Tuning a minibinder against a Smittium CoA-binding domain

The target is a CoA-binding domain-containing protein from Smittium.

Target sequence: MSSSQLAFFSSKLFAVSGASADPSKFGNIILNHYLSNKYKVIPINPRGGKIQDLECATSIQEFIQLAKSKFNLEPNQLSLSIVTPPAISEKTIFAAIEAGIKNIWLQPGSEPSGYKEMAIKNNVSIIGGGPCVLVSSAM

Starting minibinder sequence: MSKKKYDENGFYYNDKDALKTAKRIFRIGTKYLKKEGDIEGYRKFKKIMKKNYKLLMKKIKKEQ

Structure prediction before any mutation:
């Protein structure tokens, strides 16, 4: 159990970028994990709509707008799980950093090359390389 | 031309690409858990990912 995993779960609100309504998809599994553990979570999916009766944010920007308007939370109080292909994950990391999100977790298989350098360069926490929220003891 | 598994929005082009992605997720996660010596985490992750694999296979057979 790492200090970055503990910090990640200390946030007041979570998002799953790459969330899916399809129970066969990893993004559905990750979203349901947050819900079953009673975390406040917002699915992020560019298609929008609802997943598990939750309104999707269509982007990182929409997520931070909802966090502020509905939860009175600033970006440094948020944590982001990413469950997208590496090229999409890279774009999402840039958007999250620009928005001021400090705690990012790349679920296994989502990692773009160079994510560790992005974390150091931008002074943000990016968990990756195998750790998964599904089996984290810090939860 | 390289083959893209996903569209610009992160959705799979087809369910066979989703299956390949699930296998990669499993390999990356289990390799990490083995390296850390996390036997309980490994068994839990394997169980979850095996269930996911079965659901993907059922979906592929139903759709085509």
């Amino acid at each position: 159990m790492s200090s970055s995993q503990l910090a990640f779960f200390s946030s007041k609100l979570f998002a799953v970028s790459g969330a899916s309504a399809d129970p066969s998809k990893f993004g559905n599994i990750i979203l349901n994990h947050y819900l079953s553990n009673k975390y406040k979570v917002i699915p992020i999916n560019p298609r929008g709509g609802k997943i598990q009766d939750l309104e999707c944010a269509t982007s990182i920007q929409e997520f931070i707008q909802l966090a502020k308007s509905k939860f009175n939370l600033e970006p440094n109080q948020l944590s982001l799980s990413i469950v997208t292909p590496p090229a999409i994950s890279e774009k999402t990391i840039f958007a999250a950093i620009e928005a001021g999100i400090k705690n990012i977790w790349l679920q296994p298989g989502s990692e773009p090359s160079g994510y560790k350098e992005m974390a150091i360069k931008n002074n943000v926490s990016i968990i990756g390389g195998g750790p998964c929220v599904l089996v984290s003891s810090a939860m | 031309m390289s083959k893209k598994k996903y569209d610009e929005n992160g959705f799979y082009y087809n369910d066979k690409d989703a299956l390949k992605t699930a296998k990669r997720i499993f390999r990356i996660g289990t390799k990490y858990l083995k390296k850390e010596g996390d036997i309980e985490g490994y068994r839990k992750f394997k169980k979850i990912m095996k269930k996911n694999y079965k659901l993907l296979m059922k979906k592929i057979k139903k759709e085509q």

All structures and binding outcomes described here come from computation, not from measurement.

Once Lys47 to Arg is introduced in the binder's second helix, the predicted interaction stays about the same. Neither side chain makes a lasting contact with the target, and both are positive, so the interface probably sees little difference. The starting sequence remains the working design.

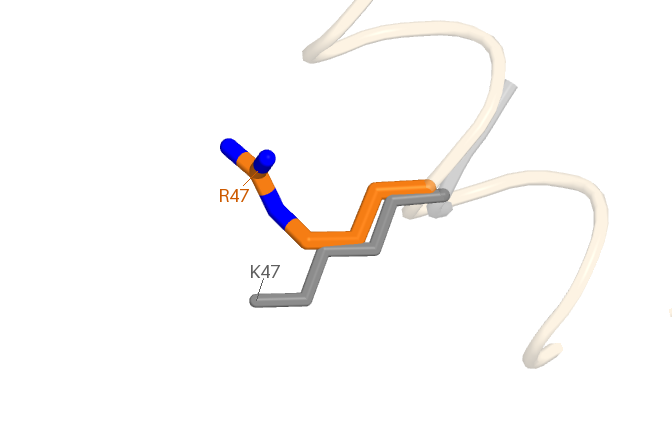
Lys47 to Arg is shown with the old side chain gray and the new one orange; target residues, blue in close-ups, are too distant to appear. These views use one predicted model apiece and draw its polar contacts as dashes; the text goes by what most predictions agree on, which may be fewer bonds.

For the variant with Ile25 to Phe and Leu33 to Glu, both in the first helix, predicted binding is far worse. Phe25 keeps isoleucine's contacts with target Phe26 and Pro108 and also reaches Val83, Gly109 and Ser110. Glu33, however, only grazes target Val135, where leucine nestled. A charge beside that nonpolar residue may be costly, or the ring may crowd its site. Neither substitution is kept.

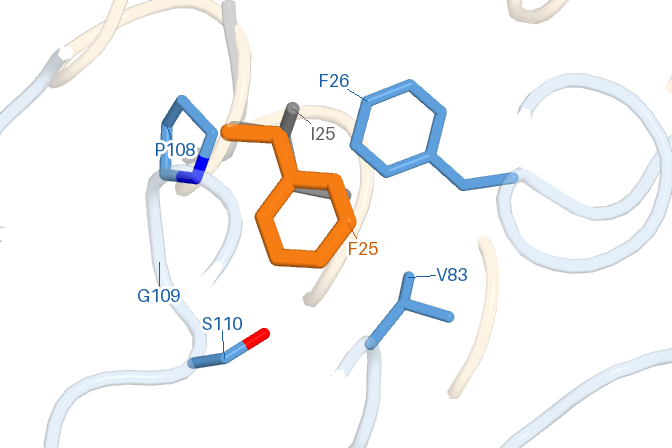
Ile25 to Phe is shown with target Phe26, Val83, Pro108, Gly109 and Ser110.

With Asp7 to Asn in the binder's opening loop and Leu56 to Trp in its second helix, the modelled grip is much looser. Asn7 loses aspartate's faint contacts with target Arg47 and Ile88, while Trp56 keeps leucine's contact with Ser24 and adds Lys25. The lost negative charge or the added bulk could be responsible, and both substitutions are dropped.

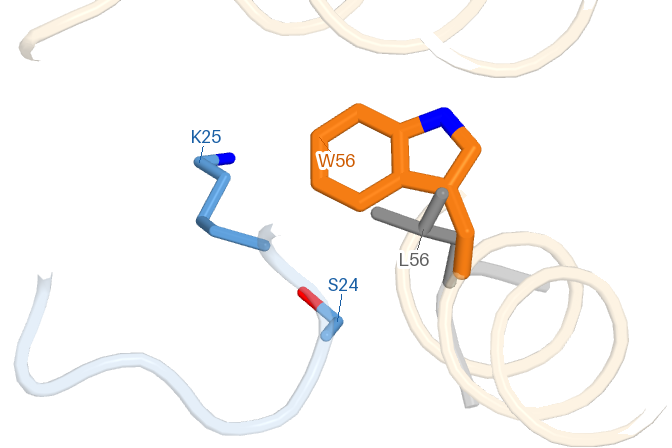
Leu56 to Trp is shown beside target Ser24 and Lys25.

Changing Lys44 to Leu in the second helix leaves the predicted interaction essentially undisturbed. Leucine still rests on target Val135 but cannot make lysine's hydrogen bond to the Leu134 backbone, which suggests that this bond is dispensable. The working design keeps Lys44.

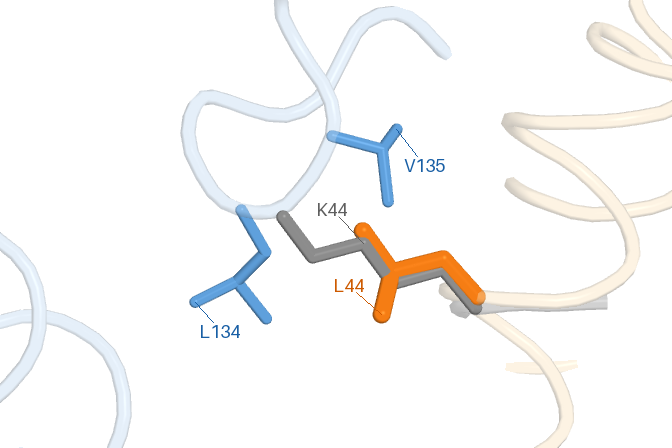
Lys44 to Leu is shown with target Leu134 and Val135.

Should the binder carry Ala18 to Glu and Thr30 to Ala in its first helix, its affinity is predicted to rise. Ala18 simply lay against target Lys25, whereas Glu18 keeps that contact and adds a salt bridge, pairing its negative charge with the lysine's positive one. Binder Lys59 also no longer sits near the like charge of Lys25. Position 30 has no stable target contact either way, so the bridge is the likelier explanation, though the two effects are not separated. Both substitutions enter the working design.

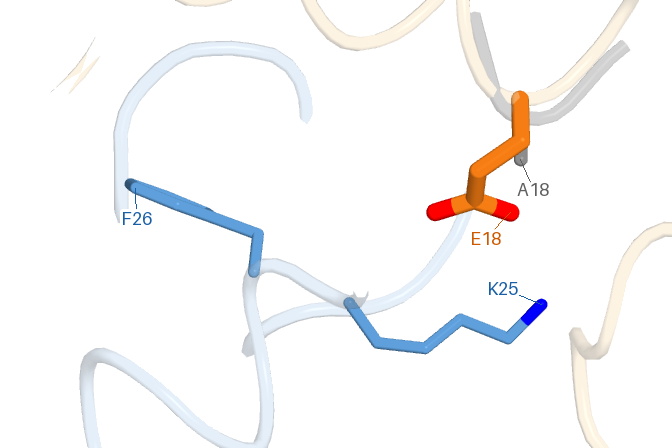
Ala18 to Glu is shown with target Lys25 and Phe26.

Once Glu18 to Asp and Phe45 to Ala are introduced, the predicted interaction weakens sharply. The complex cannot be placed reliably, so the new contacts are unknown. Aspartate may be too short to reach target Lys25, and alanine removes the second-helix ring that covered target Cys132 and Val135. The variant is discarded.

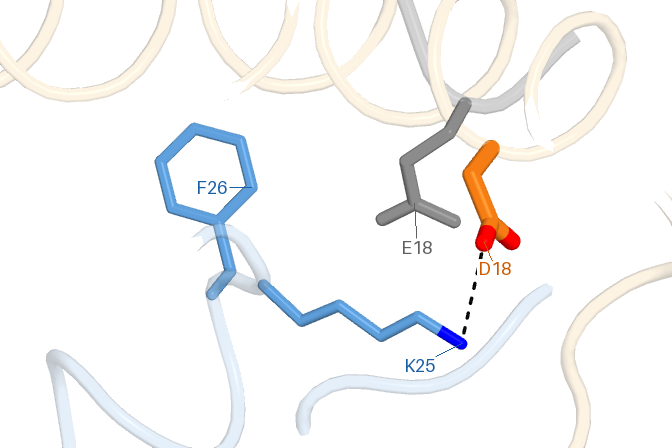
Glu18 to Asp is shown with target Lys25 and Phe26.

For the variant with Glu18 to Ala and Tyr32 to Trp, both in the first helix, computed binding is worse. Trp32 lies on target Gly130 and Pro131 just as tyrosine did, but Ala18 gives up both the packing and the salt bridge with Lys25. The binder's loop also loses contacts with target Pro85 and Ile88. This fits a useful role for Glu18, although tryptophan may share the blame. Neither change is adopted.

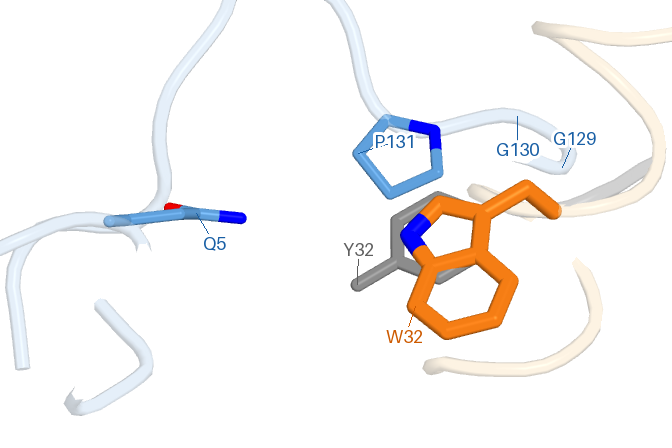
Tyr32 to Trp is shown with target Gln5, Gly129, Gly130 and Pro131.

With Phe45 to Leu alone, the binder is predicted to hold the target more loosely. Phenylalanine sits against target Cys132 and Val135, while leucine only brushes those residues and Leu134. Both side chains are hydrophobic, so this patch appears to need the ring's reach or flat shape as well. Phe45 stays.

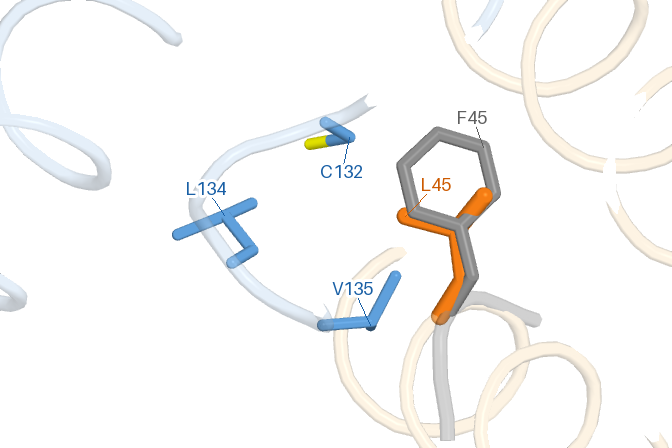
Phe45 to Leu is shown with target Cys132, Leu134 and Val135.

After Tyr12 to Phe in the loop and Asn52 to Gln in the second helix, the modelled interaction is about the same. Phe12 still meets target Pro85 without the hydroxyl. Gln52, like asparagine, hydrogen bonds to the target's Ser24 backbone and leans on Ile29. These conservative substitutions seem to preserve the relevant chemistry, and the working design is unchanged.

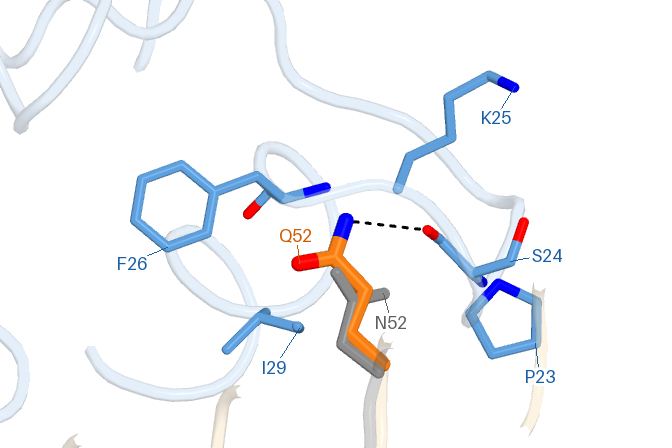
Asn52 to Gln is shown with target Pro23, Ser24, Lys25, Phe26 and Ile29.

Should the binder carry Gly10 to Asp in the loop and Ile28 to Lys in the first helix, its affinity is expected to fall steeply. The local contacts look attractive: Asp10 settles on target Ile88, which glycine hardly reached, and Lys28 keeps the Pro108 contact while forming a salt bridge with Glu111. However, the loop's contacts rearrange, and binder Arg24 loses its hydrogen bond to the target's Gly109 backbone. A new salt bridge evidently need not outweigh the changes that accompany it. Both substitutions are left out.

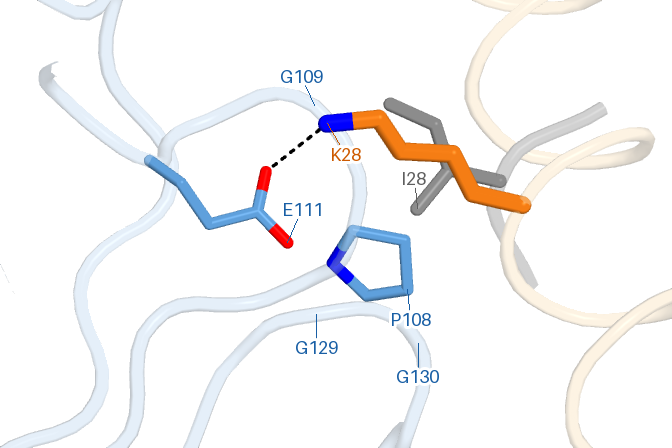
Ile28 to Lys is shown with target Pro108, Gly109, Glu111, Gly129 and Gly130.

Once Ile28 to Asn and Asn52 to Gln are introduced, the predicted interaction weakens. Gln52 again preserves the contacts with target Ser24 and Ile29, but Asn28 only skims Pro108, on which isoleucine rested. Since Gln52 was tolerated alongside Phe12, the loss of nonpolar packing at position 28 is the more probable cause. The pair is not retained.

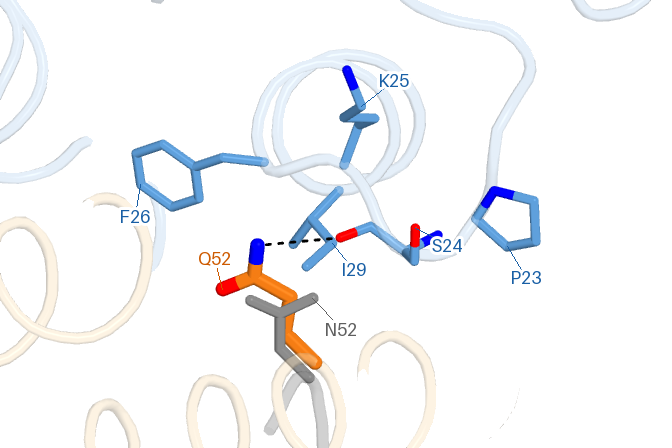
Asn52 to Gln appears in this variant among target Pro23, Ser24, Lys25, Phe26 and Ile29.

For the Leu33 to Phe variant, modelled binding is far worse. The ring still contacts target Val135, but binder Lys44 loses its hydrogen bond to the Leu134 backbone, and binder Phe11 and Tyr12 let go of target Asn45 and Pro85, respectively. Losing the Lys44 bond cost little earlier, so a broader disturbance from the larger side chain is the more plausible reading. Leu33 stays.

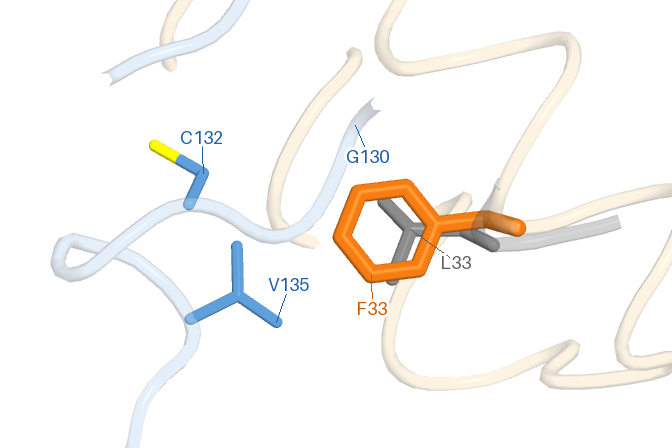
Leu33 to Phe is shown with target Gly130, Cys132 and Val135.

With Gly10 to Tyr and Glu18 to Val, the binder is computed to bind more loosely. Despite its size, Tyr10 finds no lasting contact, and nearby binder Tyr6 comes away from target Pro85 and Ile88. Val18 scarcely reaches target Lys25 and cannot form a salt bridge. Either the altered loop or the missing charge could account for the decline, and neither substitution is kept.

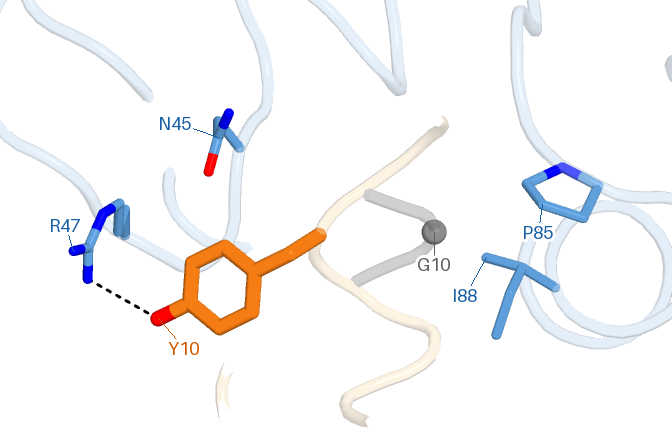
Gly10 to Tyr is shown with target Asn45, Arg47, Pro85 and Ile88.

Together, Ile25 to Glu and Leu33 to Ile undermine the predicted interaction. Ile33 maintains the contact with target Val135, while Glu25 keeps Phe26 but loses Pro108. A carboxylate is probably a poor match for those two nonpolar rings, though isoleucine's different branching at position 33 may also matter. The working design stays as it is.

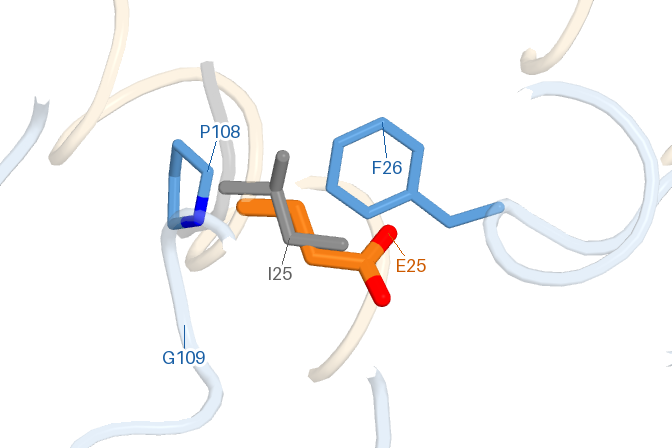
Ile25 to Glu is shown with target Phe26, Pro108 and Gly109.

Should the binder carry Phe45 to Thr and Asn52 to Phe, its affinity is predicted to drop greatly. Thr45 loses target Cys132 and hardly meets Val135. Phe52 spreads over target Ser24, Lys25, Phe26 and Ile29 but sacrifices the hydrogen bond to the Ser24 backbone. Target Lys25 also switches its salt bridge from binder Glu18 to Asp15. The result fits the earlier losses when Phe45 was replaced, but Phe52 may contribute. Both are rejected.

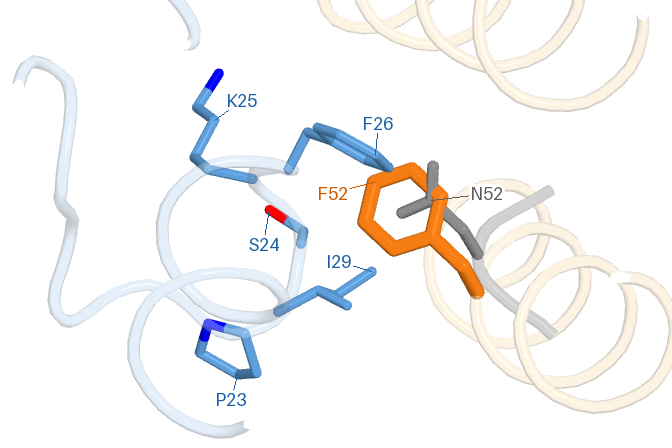
Asn52 to Phe is shown with target Pro23, Ser24, Lys25, Phe26 and Ile29.

Once Gly10 to Glu in the loop and Gly29 to Met in the first helix are introduced, the computed interaction becomes much weaker. Glu10, like glycine, only grazes target Pro85 and Ile88. Gly29 lay lightly against target Pro108 and Gly130, whereas Met29 presses on Cys132 and Val135, and the binder shifts on the target. Glycine may be what lets this helix approach closely, although the loop substitution could also do harm. Both glycines stay.

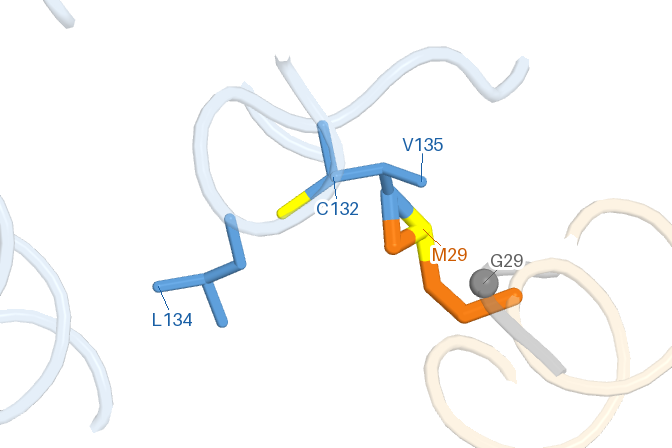
Gly29 to Met is shown with target Cys132, Leu134 and Val135, with the old binder laid onto the new pose.

For the Asp15 to Ser variant, predicted binding is better. This first-helix position formed a salt bridge with target Lys25 in the starting design, but here neither aspartate nor serine holds a steady contact. The differences appear in the loop: binder Asp7 gains a salt bridge with Lys25, and binder Glu8 packs against and hydrogen bonds to target Asn45. In exchange, binder Tyr6 releases target Pro85 and Ile88, and binder Asn9 releases Pro46. Removing a negative charge near Glu18 may let the acidic loop approach Lys25, an indirect effect that the contacts cannot confirm. Ser15 joins the working design.

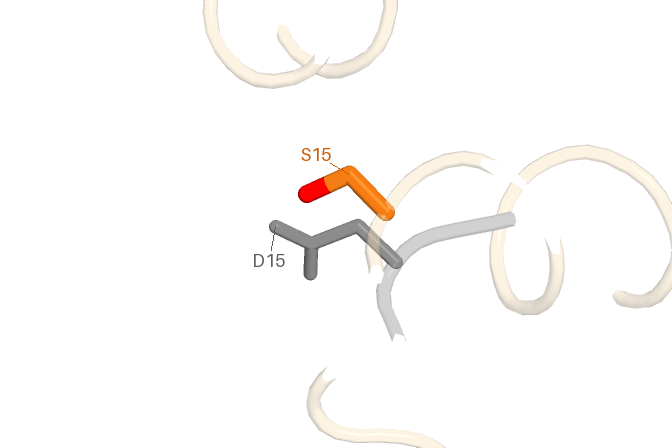
Asp15 to Ser is shown with no target residue near enough to draw.

With Leu56 to Ala in the second helix, the binder is expected to hold the target more loosely. Leucine rests on target Ser24, which alanine can hardly reach. The loop also loses the salt bridge from binder Glu8 to target Arg47 and the hydrogen bond from the binder's Tyr12 backbone to target Lys25. Leucine's length may help seat the binder as a whole, and Leu56 is retained.

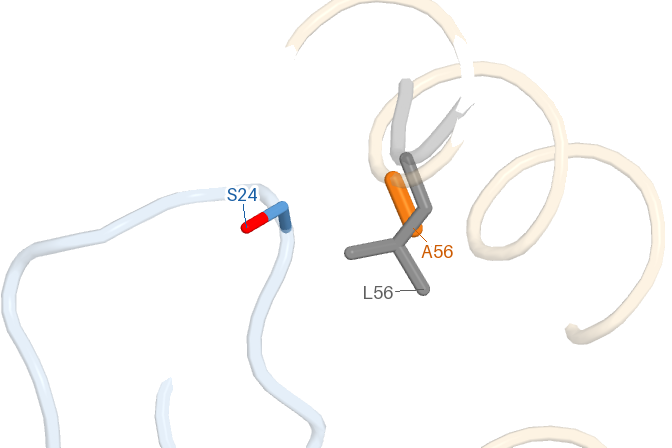
Leu56 to Ala is shown beside target Ser24.

The best design overall carries Asp15 to Ser, Ala18 to Glu and Thr30 to Ala. It is predicted to bind far better than the starting design, and its interface is modelled with confidence.

Final sequence: MSKKKYDENGFYYNSKDELKTAKRIFRIGAKYLKKEGDIEGYRKFKKIMKKNYKLLMKKIKKEQ

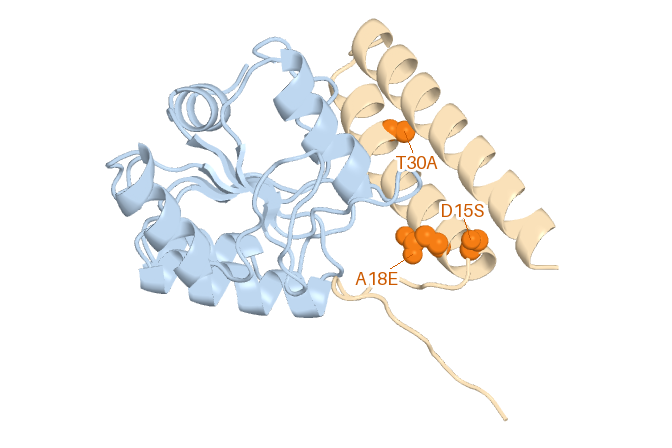
The whole final complex is shown with the target pale blue, the binder pale orange and the side chains that differ from the start as orange spheres.

The predictions favor a binder that offers acidic side chains to the target's basic ones: Glu18 and Asp7 to target Lys25, and Glu8 to target Arg47. Placement seems to matter more than total charge, since neutral serine is preferred to aspartate at position 15 when Glu18 is present.

They also favor keeping closely fitted nonpolar contacts, with binder Ile25 and Ile28 around target Pro108, Leu33 on target Val135, Phe45 across target Cys132 and Val135, and Leu56 against target Ser24. Single substitutions support Leu33, Phe45 and Leu56, while the evidence for the isoleucines comes from pairs. Binder position 52 appears to suit an amide that can hydrogen bond to the target backbone, position 44 accepts lysine or leucine, and position 47 accepts lysine or arginine.

The predictions argue against shrinking binder Phe45 or Leu56, or putting phenylalanine at position 33. More tentatively, they disfavor polar or charged residues at positions 25, 28 and 33, the loss of Glu18, and side chains in place of Gly10 or Gly29. Several bulkier variants add contacts yet are predicted to bind worse, so the favored binder preserves its existing nonpolar fit and adjusts the charges around target Lys25.